Designing a minibinder for a CopY family transcriptional regulator

The target is a CopY family transcriptional regulator from Caulobacteraceae.

Target sequence: MIETLPRREREVFETLCRLGQASTAAVRDALTDPLSDSAVRTLLKRLEAKKLVERTSGSVWRPAPETGALADSALRRMVDTFFAGSAVTAATALLGMAKTLSPEQAAALRRAIDDADDNASGESKA

Starting binder sequence: SSPDELAEKLLEAARSILRESSSGEALRQAAAFYINGLRIFNRVGPQSERLRRIRNELMLEGEDLVRRQ

Here is the predicted structure of the unmutated complex.
């Protein structure tokens, strides 16, 4: 989804994601390449039609709830691109570099990874 | 120790790697941090606006790495 957005729509969407919630003017002011208020409003309307952003009031916007699905898509694309589709290989690579983490953080990361692997490997008891 | 602290640390680790190098290996290492930062949210979900922003930054920066390939 994000990878198929026209460049200007992607730039506006990414800006809003970084801001969290913002007026049209705040989005415009945060863009690297300048656009008019009306151009930003048009791009936000197009993103709204695609269900990527939503209005909270008059000219205030935020990313829509389905950004969780976009995050899952990004995760999968990175695993495919950098680790040949193997999330286990990505986790193993991180743990080899975990010296930048505290021992407690490394253990918590290990538990989170192990919990994900255990769930994936066969907890279907229906 | 909390999931938000861990996810934030993984985001900053990826950024630190990319500040030091743009080699293919650096991109792959940064991707490992982004991937595993996002996996935290698969189980718990971002429960606050701050956590949603951290997840979105992991997502956007990870997608940018994919586009560079």
């Amino acid at each position: 989804m994000i990878e198929t957005l026209p460049r200007r729509e992607r730039e506006v969407f990414e800006t809003l994601c970084r801001l969290g919630q913002a007026s049209t003017a705040a989005v415009r002011d945060a863009l690297t390449d300048p656009l008019s208020d009306s151009a930003v409003r048009t791009l936000l309307k197009r993103l709204e039609a695609k269900k990527l952003v939503e209005r909270t009031s008059g000219s205030v916007w935020r990313p829509a709830p389905e950004t969780g699905a976009l995050a899952d898509s990004a995760l999968r694309r990175m695993v495919d691109t950098f680790f040949a589709g193997s999330a286990v290989t990505a986790a193993t690579a991180l743990l080899g570099m975990a010296k930048t983490l505290s021992p407690e953080q490394a253990a918590a990361l290990r538990r989170a990874i192990d919990d994900a692997d255990d769930n994936a490997s066969g907890e279907s008891k229906a | 120790s909390s999931p938000d602290e861990l996810a934030e640390k993984l985001l900053e680790a990826a950024r630190s790697i990319l500040r030091e190098s743009s080699s293919g290996e650096a991109l792959r290492q940064a991707a490992a941090f982004y991937i595993n930062g996002l996996r935290i949210f698969n189980r718990v979900g971002p429960q606050s606006e701050r956590l949603r922003r951290i997840r979105n930054e992991l997502m956007l920066e990870g997608e940018d790495l994919v586009r560079r390939q």

Every structure here is computed, and every binding outcome is a prediction drawn from those structures rather than a measurement.

1. True or false: swapping the binder's A to L at position 31 makes it bind less tightly than the starting design. Prediction: true, far less tightly. A31, in the binder's second helix, rests against target F82. The leucine variant cannot be placed reliably on the target, so its contacts are unknown. A plausible reading is that the helix sits too close here to accommodate a bulkier side chain.

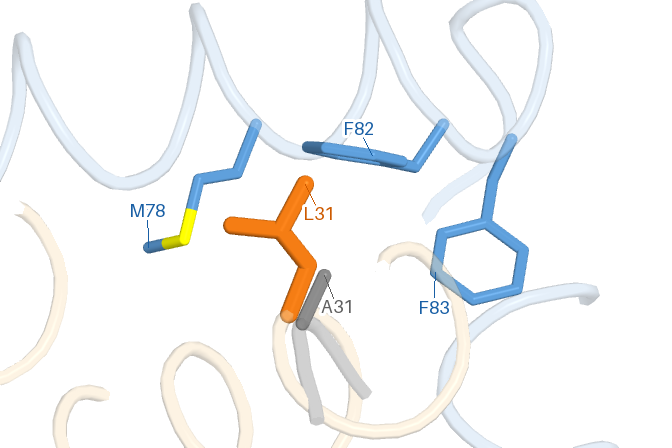
A to L at position 31, laid onto the earlier design's pose near target M78, F82 and F83, with the old side chain gray, the new one orange and target residues blue. Each close-up shows one of several predicted models, with close polar atoms joined by dashes; only those that persist from model to model count as bonds in the text.

2. Is the binder expected to keep, gain or lose binding with R to F at position 43 and E to G at position 63? Prediction: likely to keep it. Loop residue R43 only grazes target D115, A116 and N119, and F43 finds no lasting contact. In the third helix, glycine gives up E63's salt bridge to target R77 and its contact with A74, but also removes a negative charge near target E3. These effects may cancel. The starting design remains the running best.

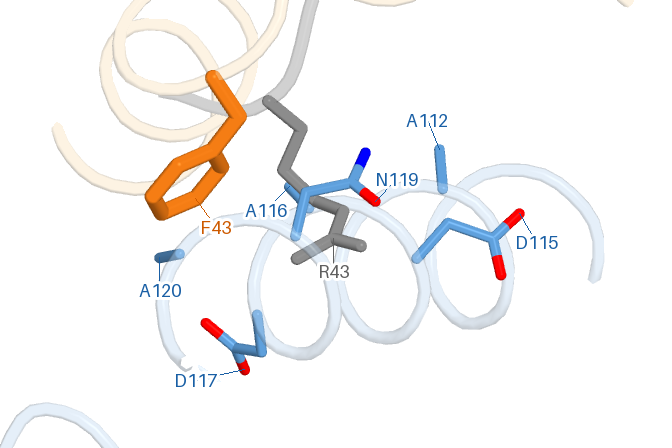
R to F at position 43, near target D115, A116 and N119.

3. Would N to A at position 36 give a better binder? Prediction: no, an equivalent one. N36, in the second helix, hydrogen bonds to the backbone of target A90 and lies against L94. Alanine loses that bond and only brushes target L94 and L109. The bond seems to add little overall, perhaps because burying a polar amide costs about as much as it returns.

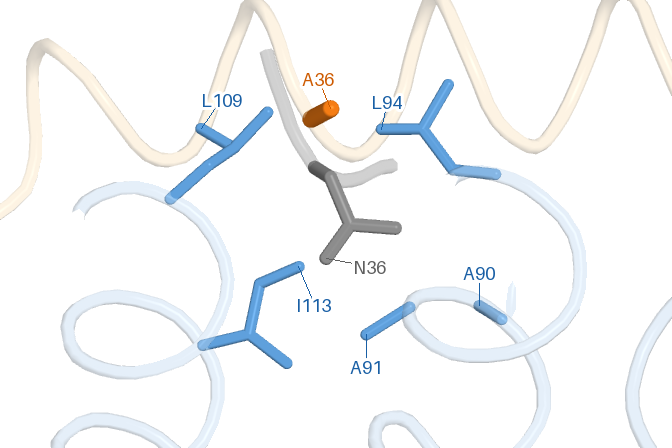
N to A at position 36, near target A90, L94 and L109.

4. True or false: with E to F at position 63, the binder holds the target less tightly than the running best does. Prediction: false, it binds more tightly. The ring trades the salt bridge to target R77 for contact across target I2, E3, L70, S73 and A74, while binder M59 loses touch with I2. Since the glycine variant also removed the charge and gained nothing, covering this partly hydrophobic patch is the likelier benefit. This candidate becomes the running best.

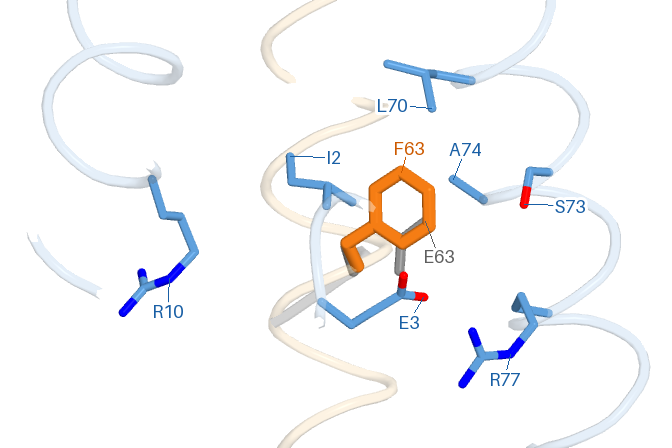
E to F at position 63, among target I2, E3, L70, S73, A74 and R77.

5. Should L to F at position 6 keep, gain or lose binding? Prediction: likely to keep it. L6, in the binder's first helix, meets target L109, and phenylalanine reaches A108 as well. Both side chains suit a nonpolar surface, but touching more of it brings no clear benefit, so L6 stays.

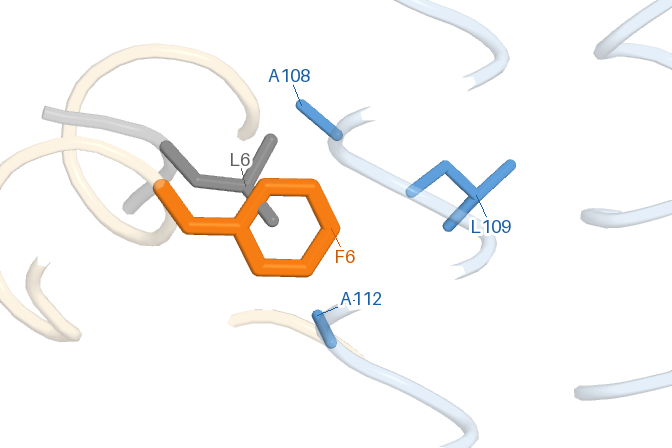
L to F at position 6, beside target A108, L109 and A112.

6. Would pairing P to A at position 3 with L to F at position 6 improve the binder? Prediction: no, it is about as good. Position 3, at the start of the first helix, makes no sustained contact with either side chain. F6 now touches target Q105 along with A108 and L109, again without a clear gain. Neither swap is carried forward.

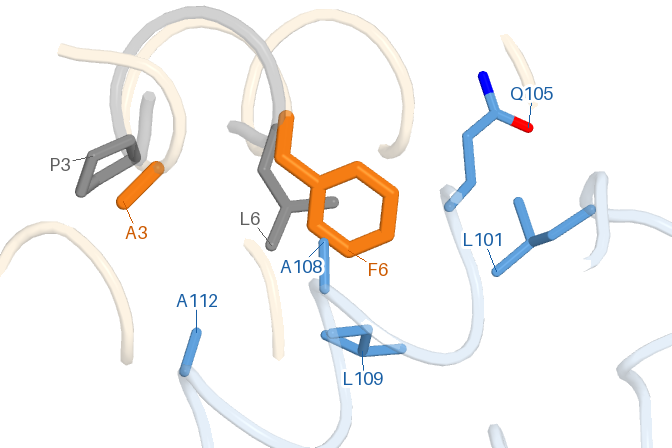
L to F at position 6 and P to A at position 3, with target Q105, A108 and L109.

7. True or false: D to A at position 4 together with R to E at position 67 weakens binding relative to the running best. Prediction: false, binding strengthens. R67, late in the binder's third helix, puts a positive charge close to target R10, whereas E67 forms a salt bridge with it. Binder R43 also settles against target D115. Position 4 stays off the interface, so turning repulsion into attraction is the likelier explanation, though the swaps are not tested separately. Both join F63 in the new running best.

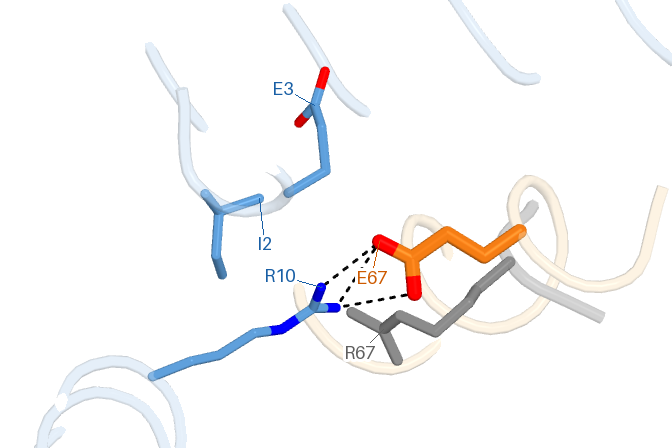
R to E at position 67, near target I2, E3 and R10.

8. What is expected of I to V at position 35: binding kept, gained or lost? Prediction: likely kept. I35, in the second helix, nestles among target L75, M78, V79, F83 and A90. The shorter valine retains L75, M78 and V79 but no longer reaches F83 or A90, while binder A31 picks up F83. This hydrophobic pocket appears to tolerate a small trim. I35 stays.

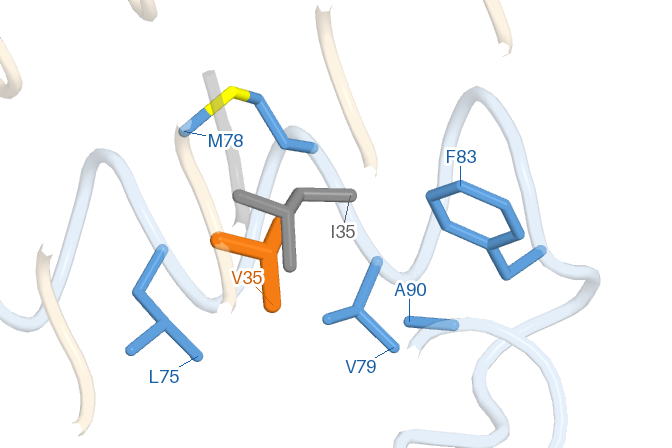
I to V at position 35, among target L75, M78, V79, F83 and A90.

9. Would L to F at position 6 make a better binder now that the running best carries A4 and E67? Prediction: no, an equivalent one. Leucine here touches target Q105 and L109, while phenylalanine touches A108 and L109. Elsewhere, binder R39 loses its salt bridge to target D117. The larger ring still offers no evident advantage and is left out.

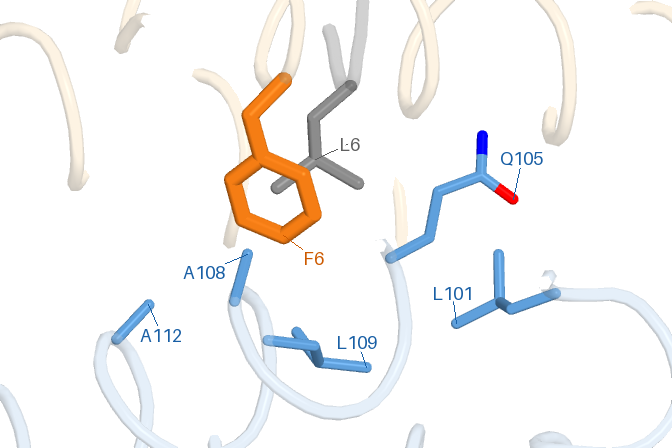
L to F at position 6, near target Q105, A108 and L109.

10. True or false: a candidate with F to V at position 33 and L to N at position 60 binds less tightly than the running best. Prediction: true, and by a wide margin. F33, in the second helix, spans target L94, M97 and T100, but valine reaches only M97. L60, in the third, leans on target E14 and R18, whose side chains have nonpolar stems, and asparagine loses both. Binder F63 also slips off target I2. Lost hydrophobic packing probably explains the drop, though either swap could dominate.

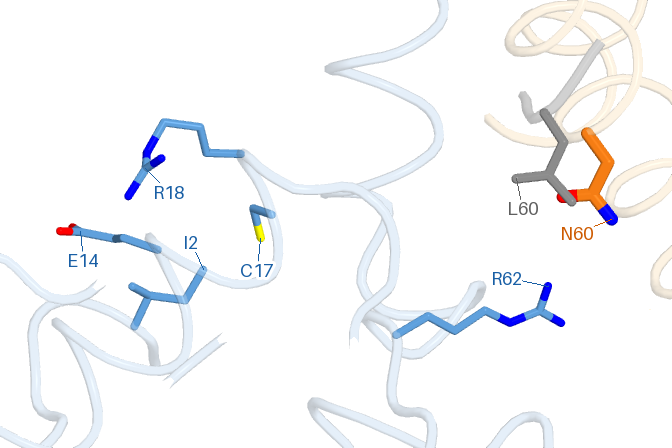
L to N at position 60, near target E14, C17 and R18.

11. Is binding likely to be kept, gained or lost with R to N at position 39 and L to P at position 60? Prediction: likely lost, and heavily. The model finds no trustworthy arrangement for this complex. Neutral asparagine cannot reproduce the salt bridge from second-helix R39 to target D117, and proline may distort the third helix where L60 meets target E14 and R18. That bridge also vanishes in candidate 9 at no clear cost, which makes proline the stronger suspect without proving it.

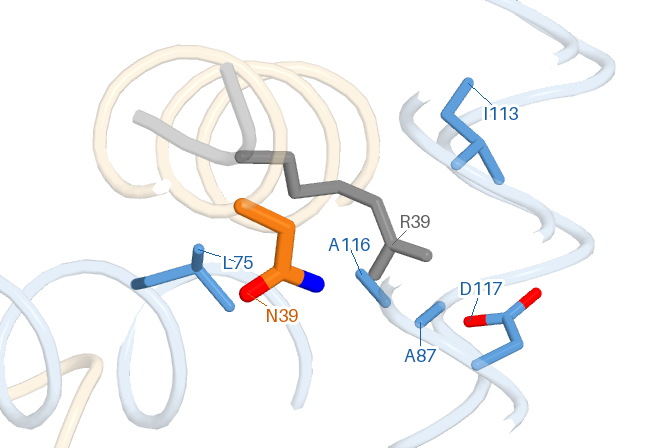
R to N at position 39, laid onto the earlier design's pose near target I113, A116 and D117.

12. Would ordering L to F at position 27 yield a better binder? Prediction: no, a comparable one. Both side chains, early in the second helix, lie against target F82, and the variant loses some contact between binder R43 and target D115. Pairing aromatic rings seems to offer nothing here beyond what leucine supplies, so L27 stays.

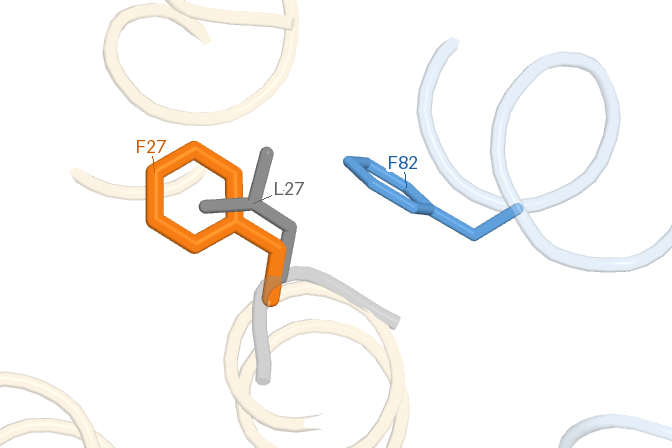
L to F at position 27, beside target F82.

13. True or false: E to R at position 20 loosens the binder's hold compared with the running best. Prediction: false, binding is roughly equal. Neither side chain engages the target from this spot in the first helix. Unlike position 67, it has no charged partner across the interface, which is presumably why reversing its charge matters so little.

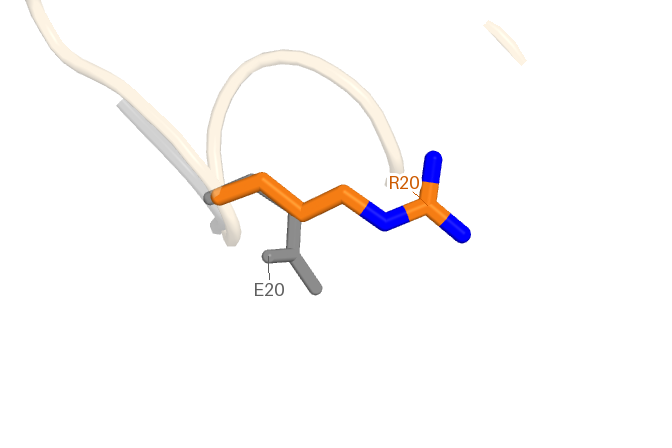
E to R at position 20, with no target residue close enough to be drawn.

14. Should F to M at position 63 with Q to L at position 69 keep, gain or lose binding? Prediction: likely to lose binding. Methionine retains target I2 and A74 and adds R77, but gives up L70 and S73. At the binder's tail, Q69 touches target T81 and F82, while leucine keeps only F82. A flexible chain may cover the patch at position 63 less well than a flat ring, although the tail swap could share the blame. Both are dropped.

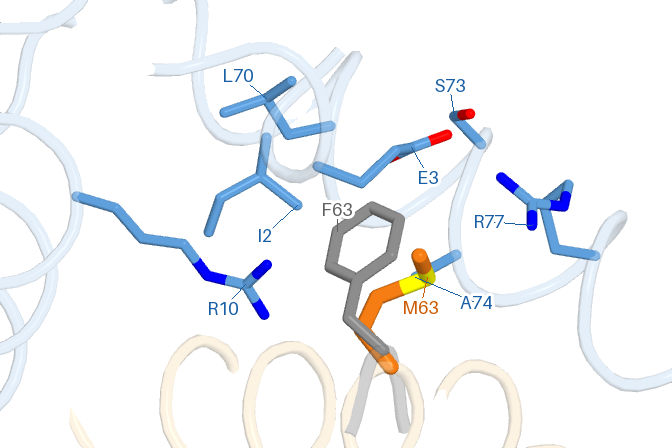
F to M at position 63, among target I2, L70, S73, A74 and R77.

15. Would L to I at position 65 give a better binder than the running best? Prediction: no, an equivalent one. L65, in the third helix, contacts target F82. Isoleucine keeps that contact and adds target M78, while binder R43 loses a salt bridge to target D115. The two similarly sized hydrophobic residues look interchangeable, and L65 stays.

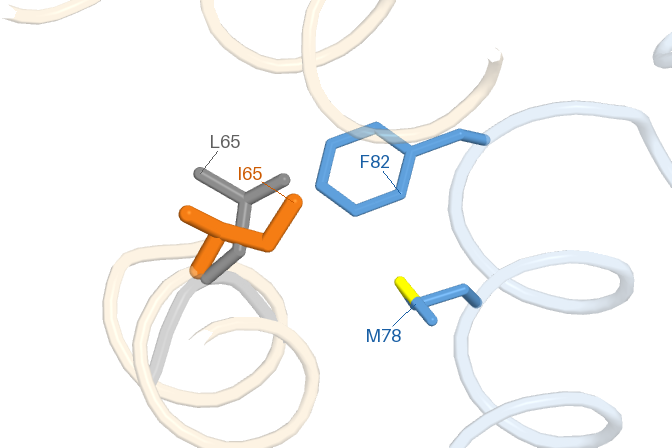
L to I at position 65, beside target M78 and F82.

16. True or false: combining I to V at position 35 with L to Q at position 51 lowers affinity. Prediction: false, it stays about the same. Valine again withdraws from target F83 and A90. Binder A31 takes over from A32 against F83, and binder R43 lets go of target D115. Position 51, in the third helix, stays clear of the target either way. The R43 contact looks dispensable, and the running best is unchanged.

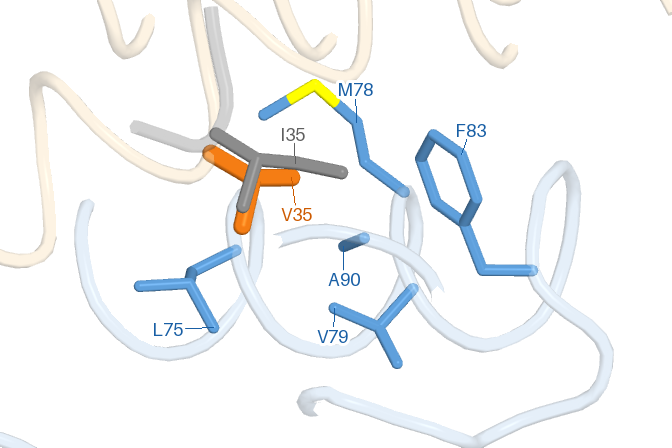
I to V at position 35, with target L75, M78, V79, F83 and A90.

17. Is a candidate with M to K at position 59 and G to W at position 62 expected to keep, gain or lose binding? Prediction: likely to lose a great deal. In the running best's third helix, M59 rests on target L70 and A71, and G62 just skims M78. The variant has no dependable modelled position on the target. Lysine may bring charge onto a nonpolar patch, and tryptophan may crowd a narrow gap. Either could be enough.

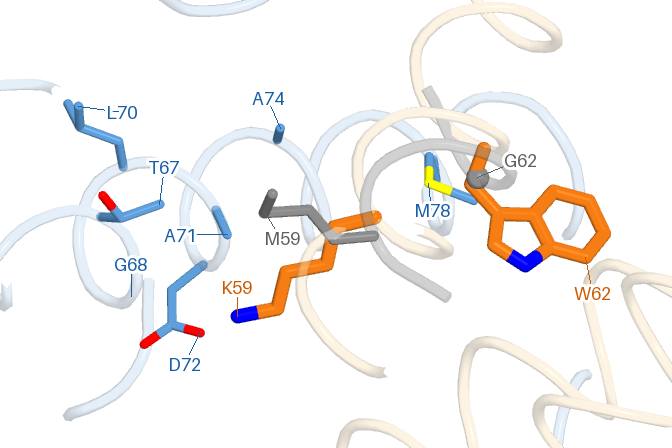
M to K at position 59 and G to W at position 62, near target L70, A71, A74 and M78.

18. Would Q to M at position 29 plus E to M at position 67 improve on the running best? Prediction: no, it is a worse binder. Position 29, in the second helix, touches target M97 with either side chain. M67, however, loses the salt bridge to target R10 and finds no replacement. Read alongside candidate 7, this suggests that a negative charge helps at position 67, though neither candidate changes it alone.

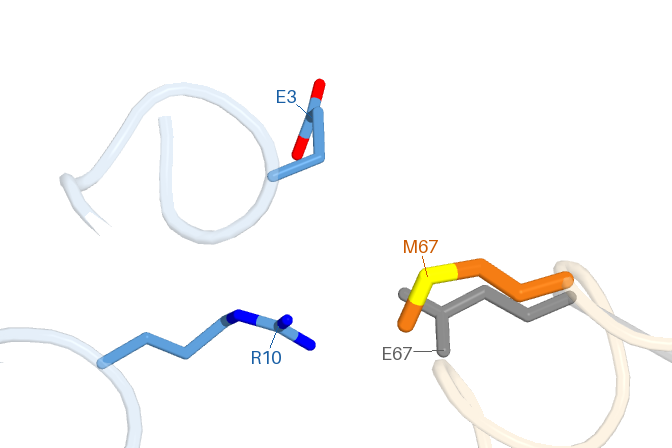
E to M at position 67, near target E3 and R10.

19. True or false: with R to E at position 52, the binder binds less tightly than the running best. Prediction: false, the two are roughly equal. R52, in the third helix, has no persistent target contact. Glutamate forms a salt bridge with target R62, and binder R53 gains contact with target L19. The contacts do not explain why this fails to help, and the swap is not kept.

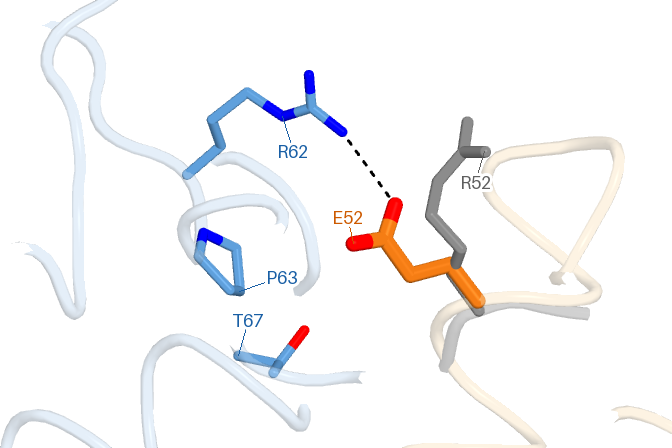
R to E at position 52, near target R62, P63 and T67.

The overall best is candidate 7, which carries D to A at position 4, E to F at position 63 and R to E at position 67. It is predicted to bind better than the starting design, and its interface is modelled with confidence.

Final binder sequence: SSPAELAEKLLEAARSILRESSSGEALRQAAAFYINGLRIFNRVGPQSERLRRIRNELMLEGFDLVERQ

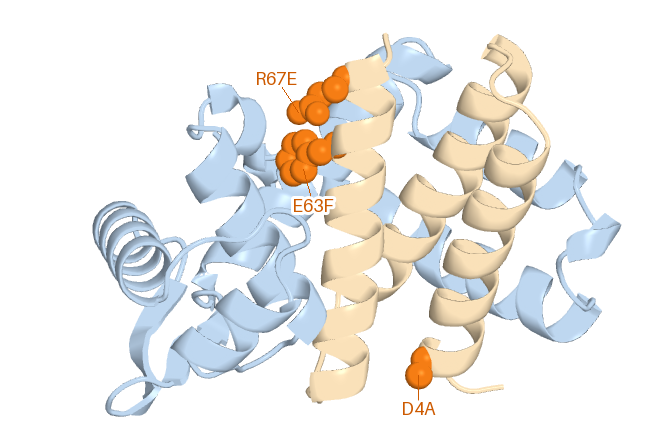
The final complex, with the target pale blue, the binder pale orange and the side chains that differ from the start as orange spheres.

The predictions favor a largely hydrophobic interface carried by the binder's second and third helices. Binder A31 and I35 fit against the target surface formed by L75, M78, V79, F82 and F83, with a small residue preferred at 31 and either isoleucine or valine at 35. An aromatic ring at binder position 63, covering target I2, L70, S73 and A74, is the best-supported gain. Paired swaps also favor an acid at 67 facing target R10, and retaining the binder's large nonpolar F33, M59 and L60 and its tiny G62.

The predictions are more relaxed about binder positions 6, 27 and 65, where the alternative hydrophobic residues tried do equally well, and about the polar contacts at 36, 43 and 52. They argue against extra bulk at 31 and, less certainly because the swaps come in pairs, against bulk at 62, a shorter side chain at 33, lysine at 59, asparagine or proline at 60, and a positive charge beside target R10.